# Designing a minibinder for a head-tail adaptor protein

The target is a bacterial head-tail adaptor protein.

Target sequence: MAGHVPSGMMRLVMTAQNPVATVDAFGQAQESWLSFANIPVHIETANTEEGIGDGGVEVRTDWRILAAFHPSVTTRSRLLLVDNGVTRTFFIRGCWDRDQKRRRLEINAVEVTV

Starting binder: SKELERLAKIIERKAQKRFGKDWDVKARVEDGKIAIAVRAKKPSVRVGMTQAKIYVKDGKLYINIAVVYRDPDDPDNVYDPIFVTINLN

Structure prediction before any mutation:
Amino acid sequence: MAGHVPSGMMRLVMTAQNPVATVDAFGQAQESWLSFANIPVHIETANTEEGIGDGGVEVRTDWRILAAFHPSVTTRSRLLLVDNGVTRTFFIRGCWDRDQKRRRLEINAVEVTV
Amino acid sequence: SKELERLAKIIERKAQKRFGKDWDVKARVEDGKIAIAVRAKKPSVRVGMTQAKIYVKDGKLYINIAVVYRDPDDPDNVYDPIFVTINLN
Repeated sequence: MAGHVPSGMMRLVMTAQNPVATVDAFGQAQESWLSFANIPVHIETANTEEGIGDGGVEVRTDWRILAAFHPSVTTRSRLLLVDNGVTRTFFIRGCWDRDQKRRRLEINAVEVTV
Repeated sequence: SKELERLAKIIERKAQKRFGKDWDVKARVEDGKIAIAVRAKKPSVRVGMTQAKIYVKDGKLYINIAVVYRDPDDPDNVYDPIFVTINLN
């Protein structure tokens, strides 16, 4: 009961992307990203760690995201949210269909800010 | 510009040292800006994103570099970040 979010509470939309391997002009492998879906989500703040390095602050935020189910979203995927012209990028670290009913995905993702 | 080229070489050298032997770091001037590429030497590693920001703190110049990567050869095969902060003076 606690922590459950009905689908009607998913007020944000993120673009889902999967990696496509490409080769640059020098024959080196690189990853580019192909958008395949816009997915309703609800974001919860899980944990934010600020690292104070030699002269800056590095921010890693681990997010819990509840999303509508999509069969192509995996731990190889990333999610994009455009907020006031700023693109936020969430790399999926975990992805679960907890009740196996293909309705929702529980996602753990990492966001990095420099 | 001559100053930007010199700064790019400093970034490349110092970042290469901080990232270590498992990574290949390149920095060059493109269109009046410094472009940075970070690649793993291990072929299976996939770099999902590189971010860099140059800033001034207490009258000194710094760069933060973040790399988000995964390795399909690792049992976890999940994205992890690396953070590097470098004094450029």

Every structure and binding outcome here comes from computation, not measurement.

## Strands 3 and 5

The first variant carries V47L, in the binder's third strand, where Val47 only grazes target Glu31. With V47L, predicted binding improves, and this becomes the baseline.

Leu47 rests against target Gln28 and Gln30, and its backbone hydrogen-bonds to the backbone of target Ala29 and Glu31. The longer side chain probably helps the binder and target strands pair up. Elsewhere, binder Arg18 gains a salt bridge to target Glu58, while binder Arg39 loses one to target Asp24.

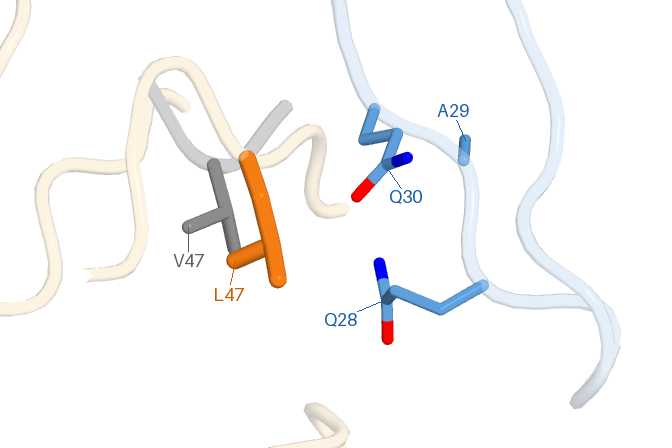
V47L beside target Gln28, Ala29 and Gln30, with the old side chain gray, the new one orange and target residues blue. In every panel, a dashed line is a polar contact in that particular model; the text counts only contacts that most of the models share.

D80G and P81A come together in strand 5. Binder Asp80 forms salt bridges with target Arg60 and Arg93, and binder Pro81 lies against target Arg60 and Val110. The predicted affinity of this variant comes out far behind the baseline.

No reliable bound arrangement emerges. Losing the charge pairing and loosening the backbone could each be costly, but their effects cannot be separated here.

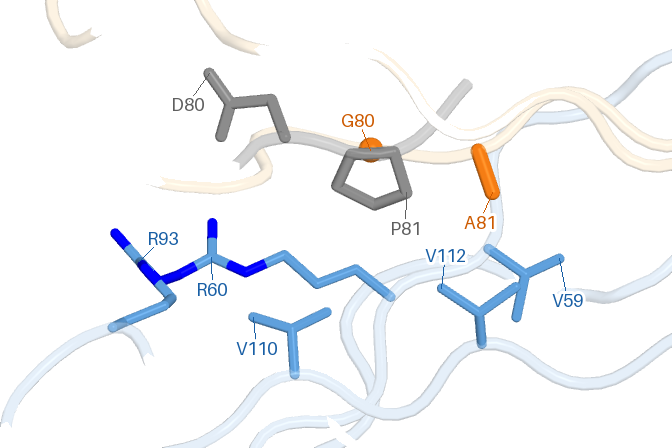
D80G and P81A near target Arg60, Arg93 and Val110.

Q51M changes a strand 3 glutamine that leans on target Val114. If Q51M is made, the binder is expected to bind better, so it joins V47L in the baseline.

Met51 touches the same valine, and binder Met49 regains a contact with target Thr89. A flexible, nonpolar side chain plausibly suits this greasy patch better than a polar amide does.

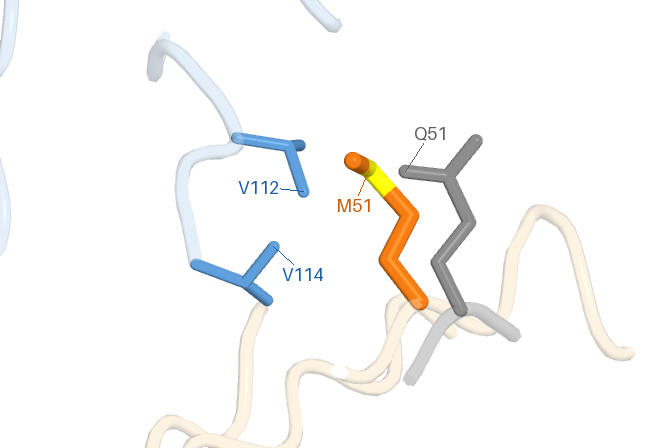
Q51M next to target Val112 and Val114.

G48S adds a side chain in strand 3, where binder Gly48 makes a backbone hydrogen bond to target Trp33. In the model, G48S appears detrimental to binding, and the baseline stays.

Ser48 keeps that bond, hydrogen-bonds to target Glu31 and touches target Phe91. However, binder Tyr79 loses its hydrogen bond to that glutamate, and binder Met49 leaves target Val112. The neighbors' losses may outweigh the serine's gains.

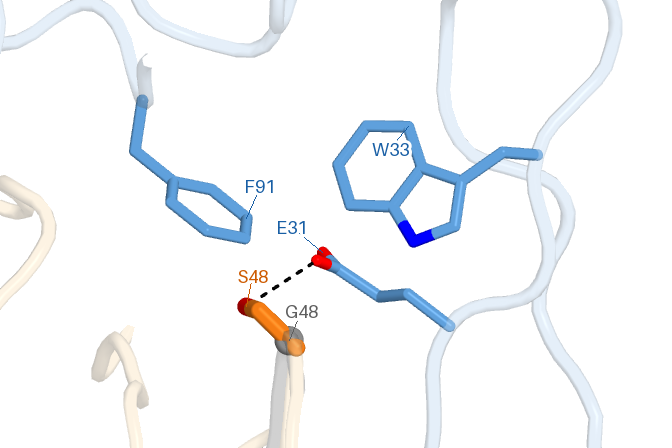
G48S among target Glu31, Trp33 and Phe91.

## The helix and the face of the sheet

R18Y, in the binder's first helix, replaces the arginine paired with target Glu58. The change seems to hurt predicted binding and is dropped.

Tyr18 hydrogen-bonds to target Asp54 instead. Beside these acidic residues, a neutral hydroxyl is probably a poor trade for a positive charge.

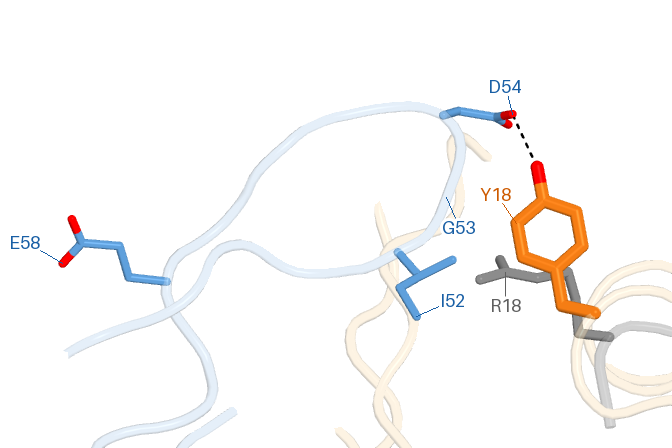
R18Y near target Asp54 and Glu58.

The next variant combines A37N and M49E. Binder Ala37, in strand 2, touches target Phe26, while binder Met49, in strand 3, nestles among target Thr89, Phe91 and Val112. The pair appears to impair modelled binding severely.

Asn37 finds no lasting contact. Glu49 forms a salt bridge with target Arg78 and still touches the target's Phe91, but gives up the threonine and valine. Both mutations put polar groups where nonpolar contacts were, so either could be responsible.

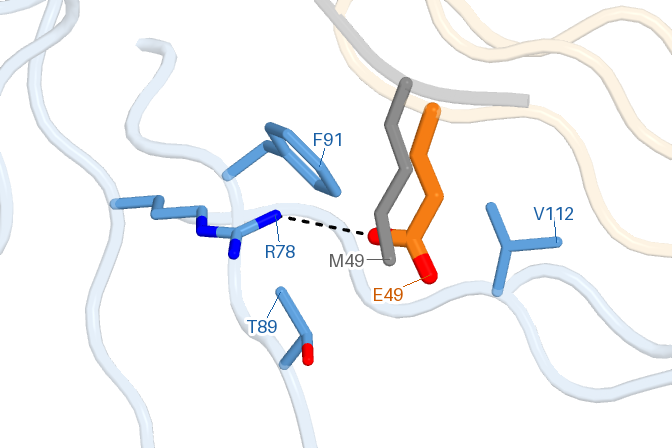
M49E with target Arg78, Thr89, Phe91 and Val112.

A66I enlarges a strand 4 alanine that sits just within reach of target Val112, Thr113 and Val114. With A66I, computed binding weakens.

Ile66 does press against target Val112, but binder Asn64 loses its contact with target Val114. The branched side chain may hold the end of the target chain away from the sheet.

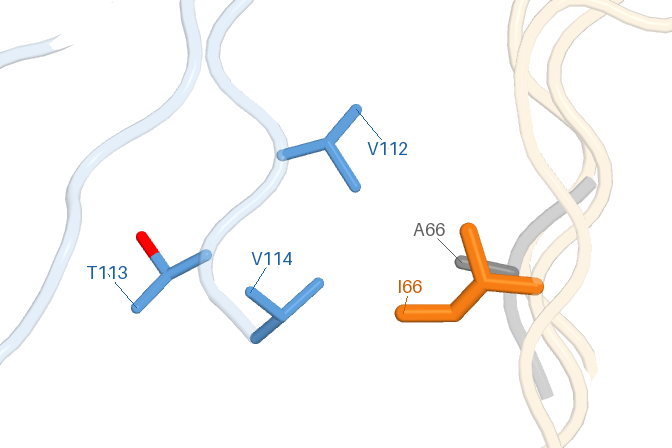
A66I facing target Val112, Thr113 and Val114.

## The loop before strand 5

G48S returns, now alongside V78K. In the baseline, the backbone of binder Gly48 bonds to target Trp33, and binder Val78, in a loop, rests on target Arg93. Set against the baseline, this variant's predicted affinity comes out about even, and neither mutation is kept.

Ser48 again reaches target Glu31 and Phe91, and Lys78 stays against target Arg93 despite their shared positive charge. Since G48S alone fares worse, the lysine seems to offset its cost, though the contacts do not show how.

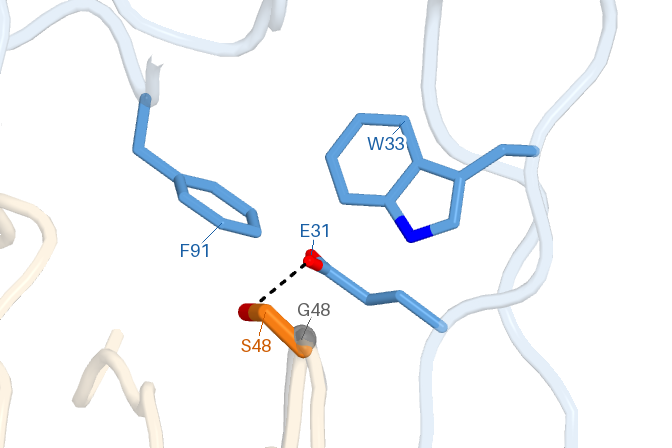
G48S in the paired variant, with target Glu31, Trp33 and Phe91.

Y79R alters the next loop residue. Binder Tyr79 lies against target Trp33, Arg76 and Phe91, hydrogen-bonds to target Glu31, and makes a backbone hydrogen bond to target Arg93. If Y79R is made, the binder is predicted to bind far worse.

Arg79 retains much of this network and even forms a salt bridge with the glutamate, but binder Asn77 loses its backbone bond to target Arg76. The site likely prefers an aromatic ring to another positive charge among the target's arginines.

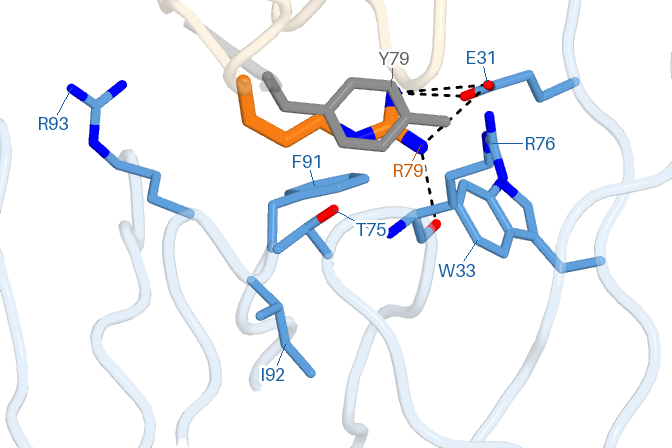
Y79R surrounded by target Glu31, Trp33, Arg76, Phe91 and Arg93.

## Around the target's C-terminal valines

M51W puts a tryptophan where binder Met51 meets target Val114. The mutation appears highly detrimental to predicted binding.

The binder can no longer be placed on the target with confidence. Taken with the glutamine and methionine results, this suggests that the position rewards a nonpolar side chain only if it is slim or flexible enough to fit.

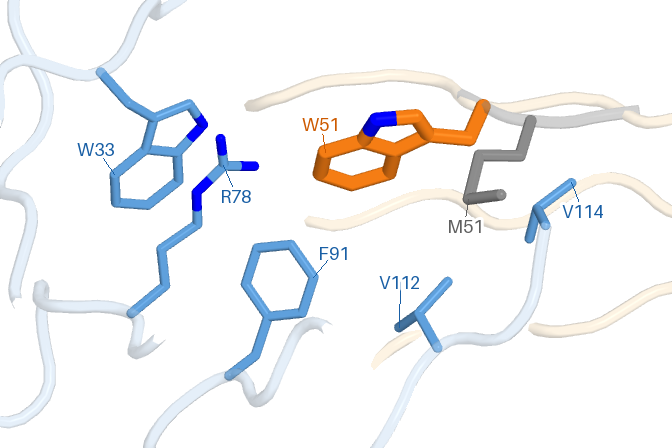
M51W with target Trp33, Phe91, Val112 and Val114.

M49Q and F83K are made together. Binder Met49 contacts target Thr89, Phe91 and Val112, and binder Phe83, in strand 5, covers target Arg60 and Val112. The double change seems to hurt badly in the prediction.

Gln49 hydrogen-bonds to target Trp33 and Lys83 to target Thr113, but the binder shifts, losing backbone bonds at its positions 47, 48 and 77. The original hydrophobic side chains may hold the strands in register, although neither mutation can be blamed individually.

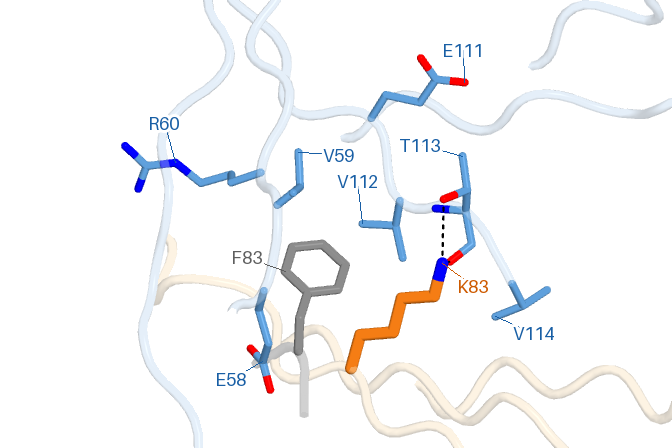
F83K near target Arg60, Val112 and Thr113.

## Strand 2 and the patch around target Phe26

R39N is paired with V84R. Binder Arg39, in strand 2, forms a salt bridge with target Asp24 in the current baseline and touches target Gln28. Binder Val84, in strand 5, only brushes target Glu58. Together the mutations appear to impair computed binding greatly.

The model settles on no dependable complex. The missing salt bridge is one plausible cause, but the added arginine could matter too.

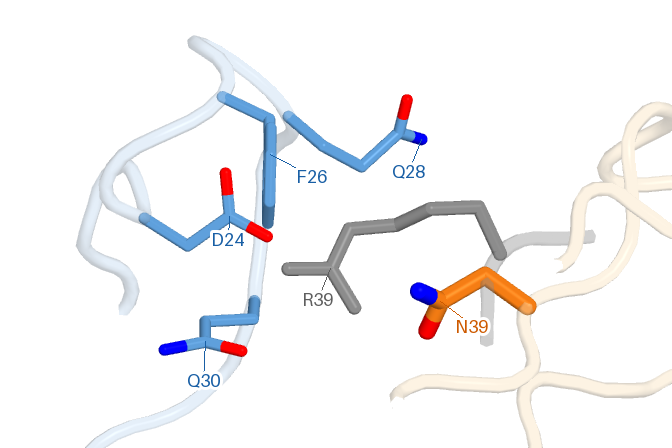
R39N laid onto the earlier design's pose, with target Asp24, Phe26 and Gln28.

A37F swaps the binder alanine that touches target Phe26 for an aromatic residue. With A37F, predicted binding weakens sharply.

There is no trustworthy arrangement from which to read new contacts. Phenylalanines can stack well, but here the target's ring may already fill the space above the alanine's methyl group.

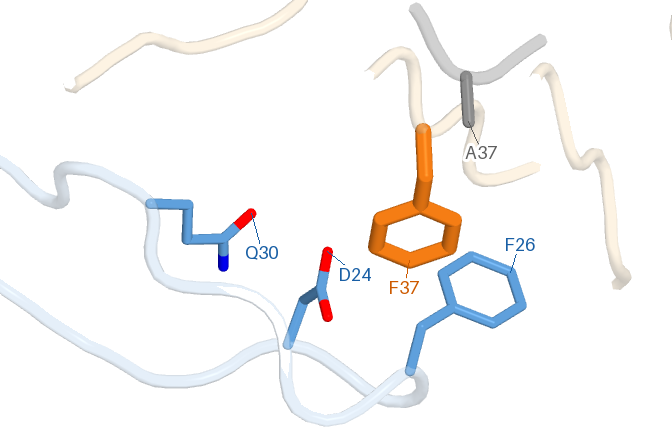
A37F beside target Asp24, Phe26 and Gln30.

## Around target Glu31 and Phe91

V68Q changes a strand 4 valine seated against target Phe91 and Val112. The variant's expected affinity falls far behind the baseline.

Its position on the target is uncertain. An amide tucked between these nonpolar side chains would probably lose its hydrogen bonds to water without finding replacements.

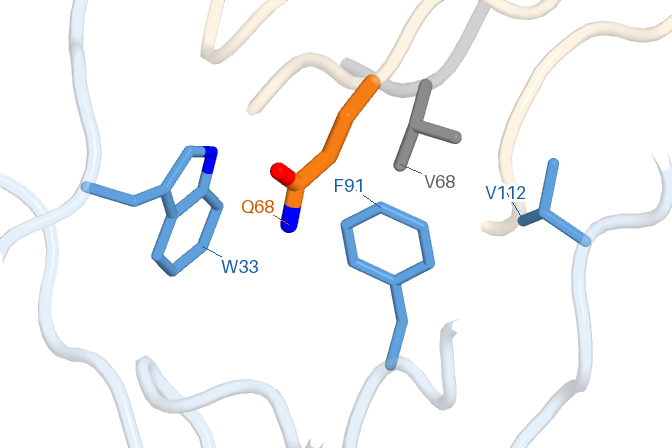
V68Q with target Trp33, Phe91 and Val112.

R70V lies further along strand 4. Binder Arg70 makes a salt bridge with target Glu31, but also lies against the like-charged target Arg76. If R70V is made, the binder is expected to bind much worse.

No convincing complex is predicted. The salt bridge and the arginine's long reach seem to be worth more than any relief from repulsion.

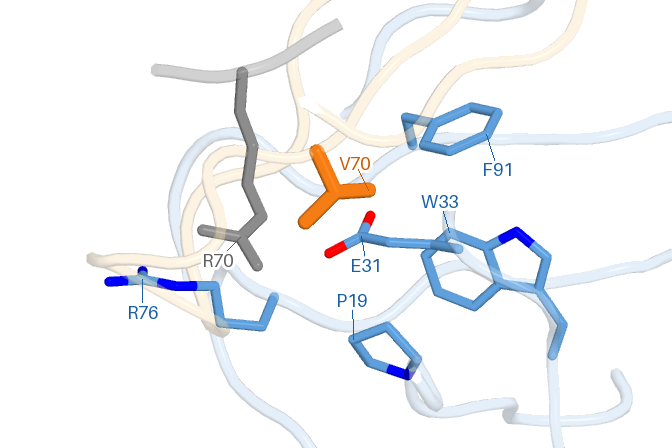
R70V laid onto the earlier design's pose, with target Glu31, Trp33 and Arg76.

G48N revisits the binder glycine whose backbone bonds to target Trp33. The mutation appears strongly detrimental to modelled binding, leaving V47L and Q51M as the baseline's only changes.

Asn48 hydrogen-bonds to target Glu31 and touches target Trp33 and Phe91, but the backbone bond disappears, and binder Met49 slips off target Val112. Space is probably tight, since the cost of a lone substitution grows from serine to asparagine.

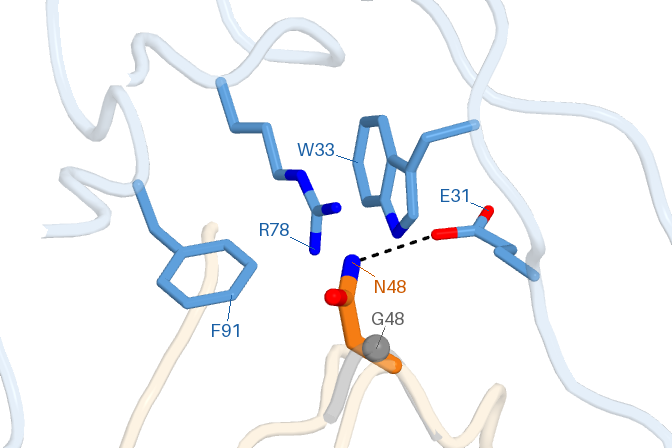
G48N among target Glu31, Trp33, Arg78 and Phe91.

G48S is next combined with P81F. Binder Gly48 has its backbone bond to target Trp33, and binder Pro81, in strand 5, touches target Arg60 and Val110. The combined change seems to help predicted binding, and both mutations enter the baseline.

Phe81 spreads across target Phe91, Arg93 and Val110, while Ser48 keeps the backbone bond and contacts target Glu31 and Phe91. Because G48S alone is unfavorable, the gain points to P81F, whose ring likely covers nonpolar surface that proline cannot reach. P81F is never tried alone, so whether the serine helps in its company is unknown.

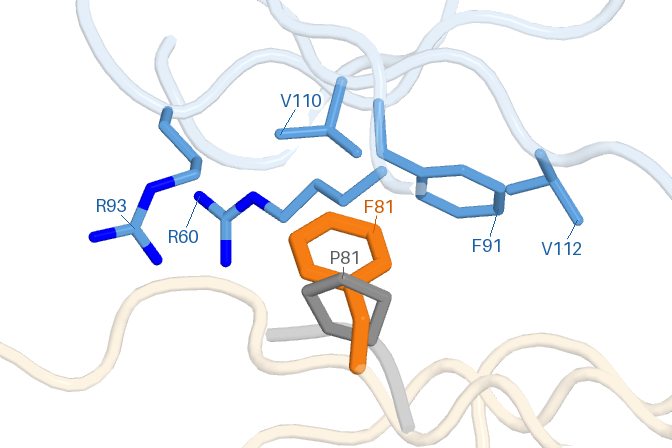
P81F with target Arg60, Phe91, Arg93 and Val110.

## The whole interface

The best design carries V47L, G48S, Q51M and P81F, and is predicted to bind far better than the starting binder.

Final sequence: SKELERLAKIIERKAQKRFGKDWDVKARVEDGKIAIAVRAKKPSVRLSMTMAKIYVKDGKLYINIAVVYRDPDDPDNVYDFIFVTINLN

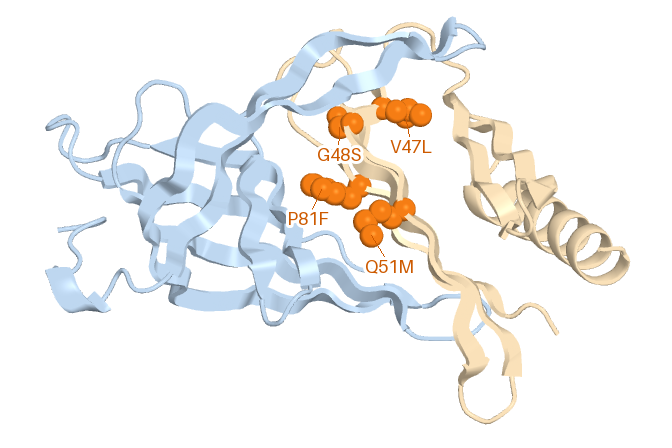
The final complex, with the target pale blue, the binder pale orange and side chains that differ from the start as orange spheres.

The predictions favor a binder whose third strand forms backbone hydrogen bonds with target Ala29, Glu31 and Trp33. That goes with leucine at binder position 47 and a small residue at 48: glycine, or serine when Phe81 accompanies it.

They also favor a nonpolar surface over target Phe91, Val110, Val112 and Val114. Binder Met51, Val68, Tyr79 and Phe81 have the clearest support, while the case for Met49 and Phe83 rests on paired mutations. Around this core, binder Arg18 and Arg70 are best left positive to meet target Glu58 and Glu31. Binder Arg39 and Asp80 likewise match target Asp24 and Arg93, though neither is tested alone.

The changes to avoid, by these predictions, are extra bulk at binder positions 37, 48 and 66, tryptophan at 51, and polar or charged replacements in the hydrophobic core, even when they offer a new hydrogen bond or salt bridge.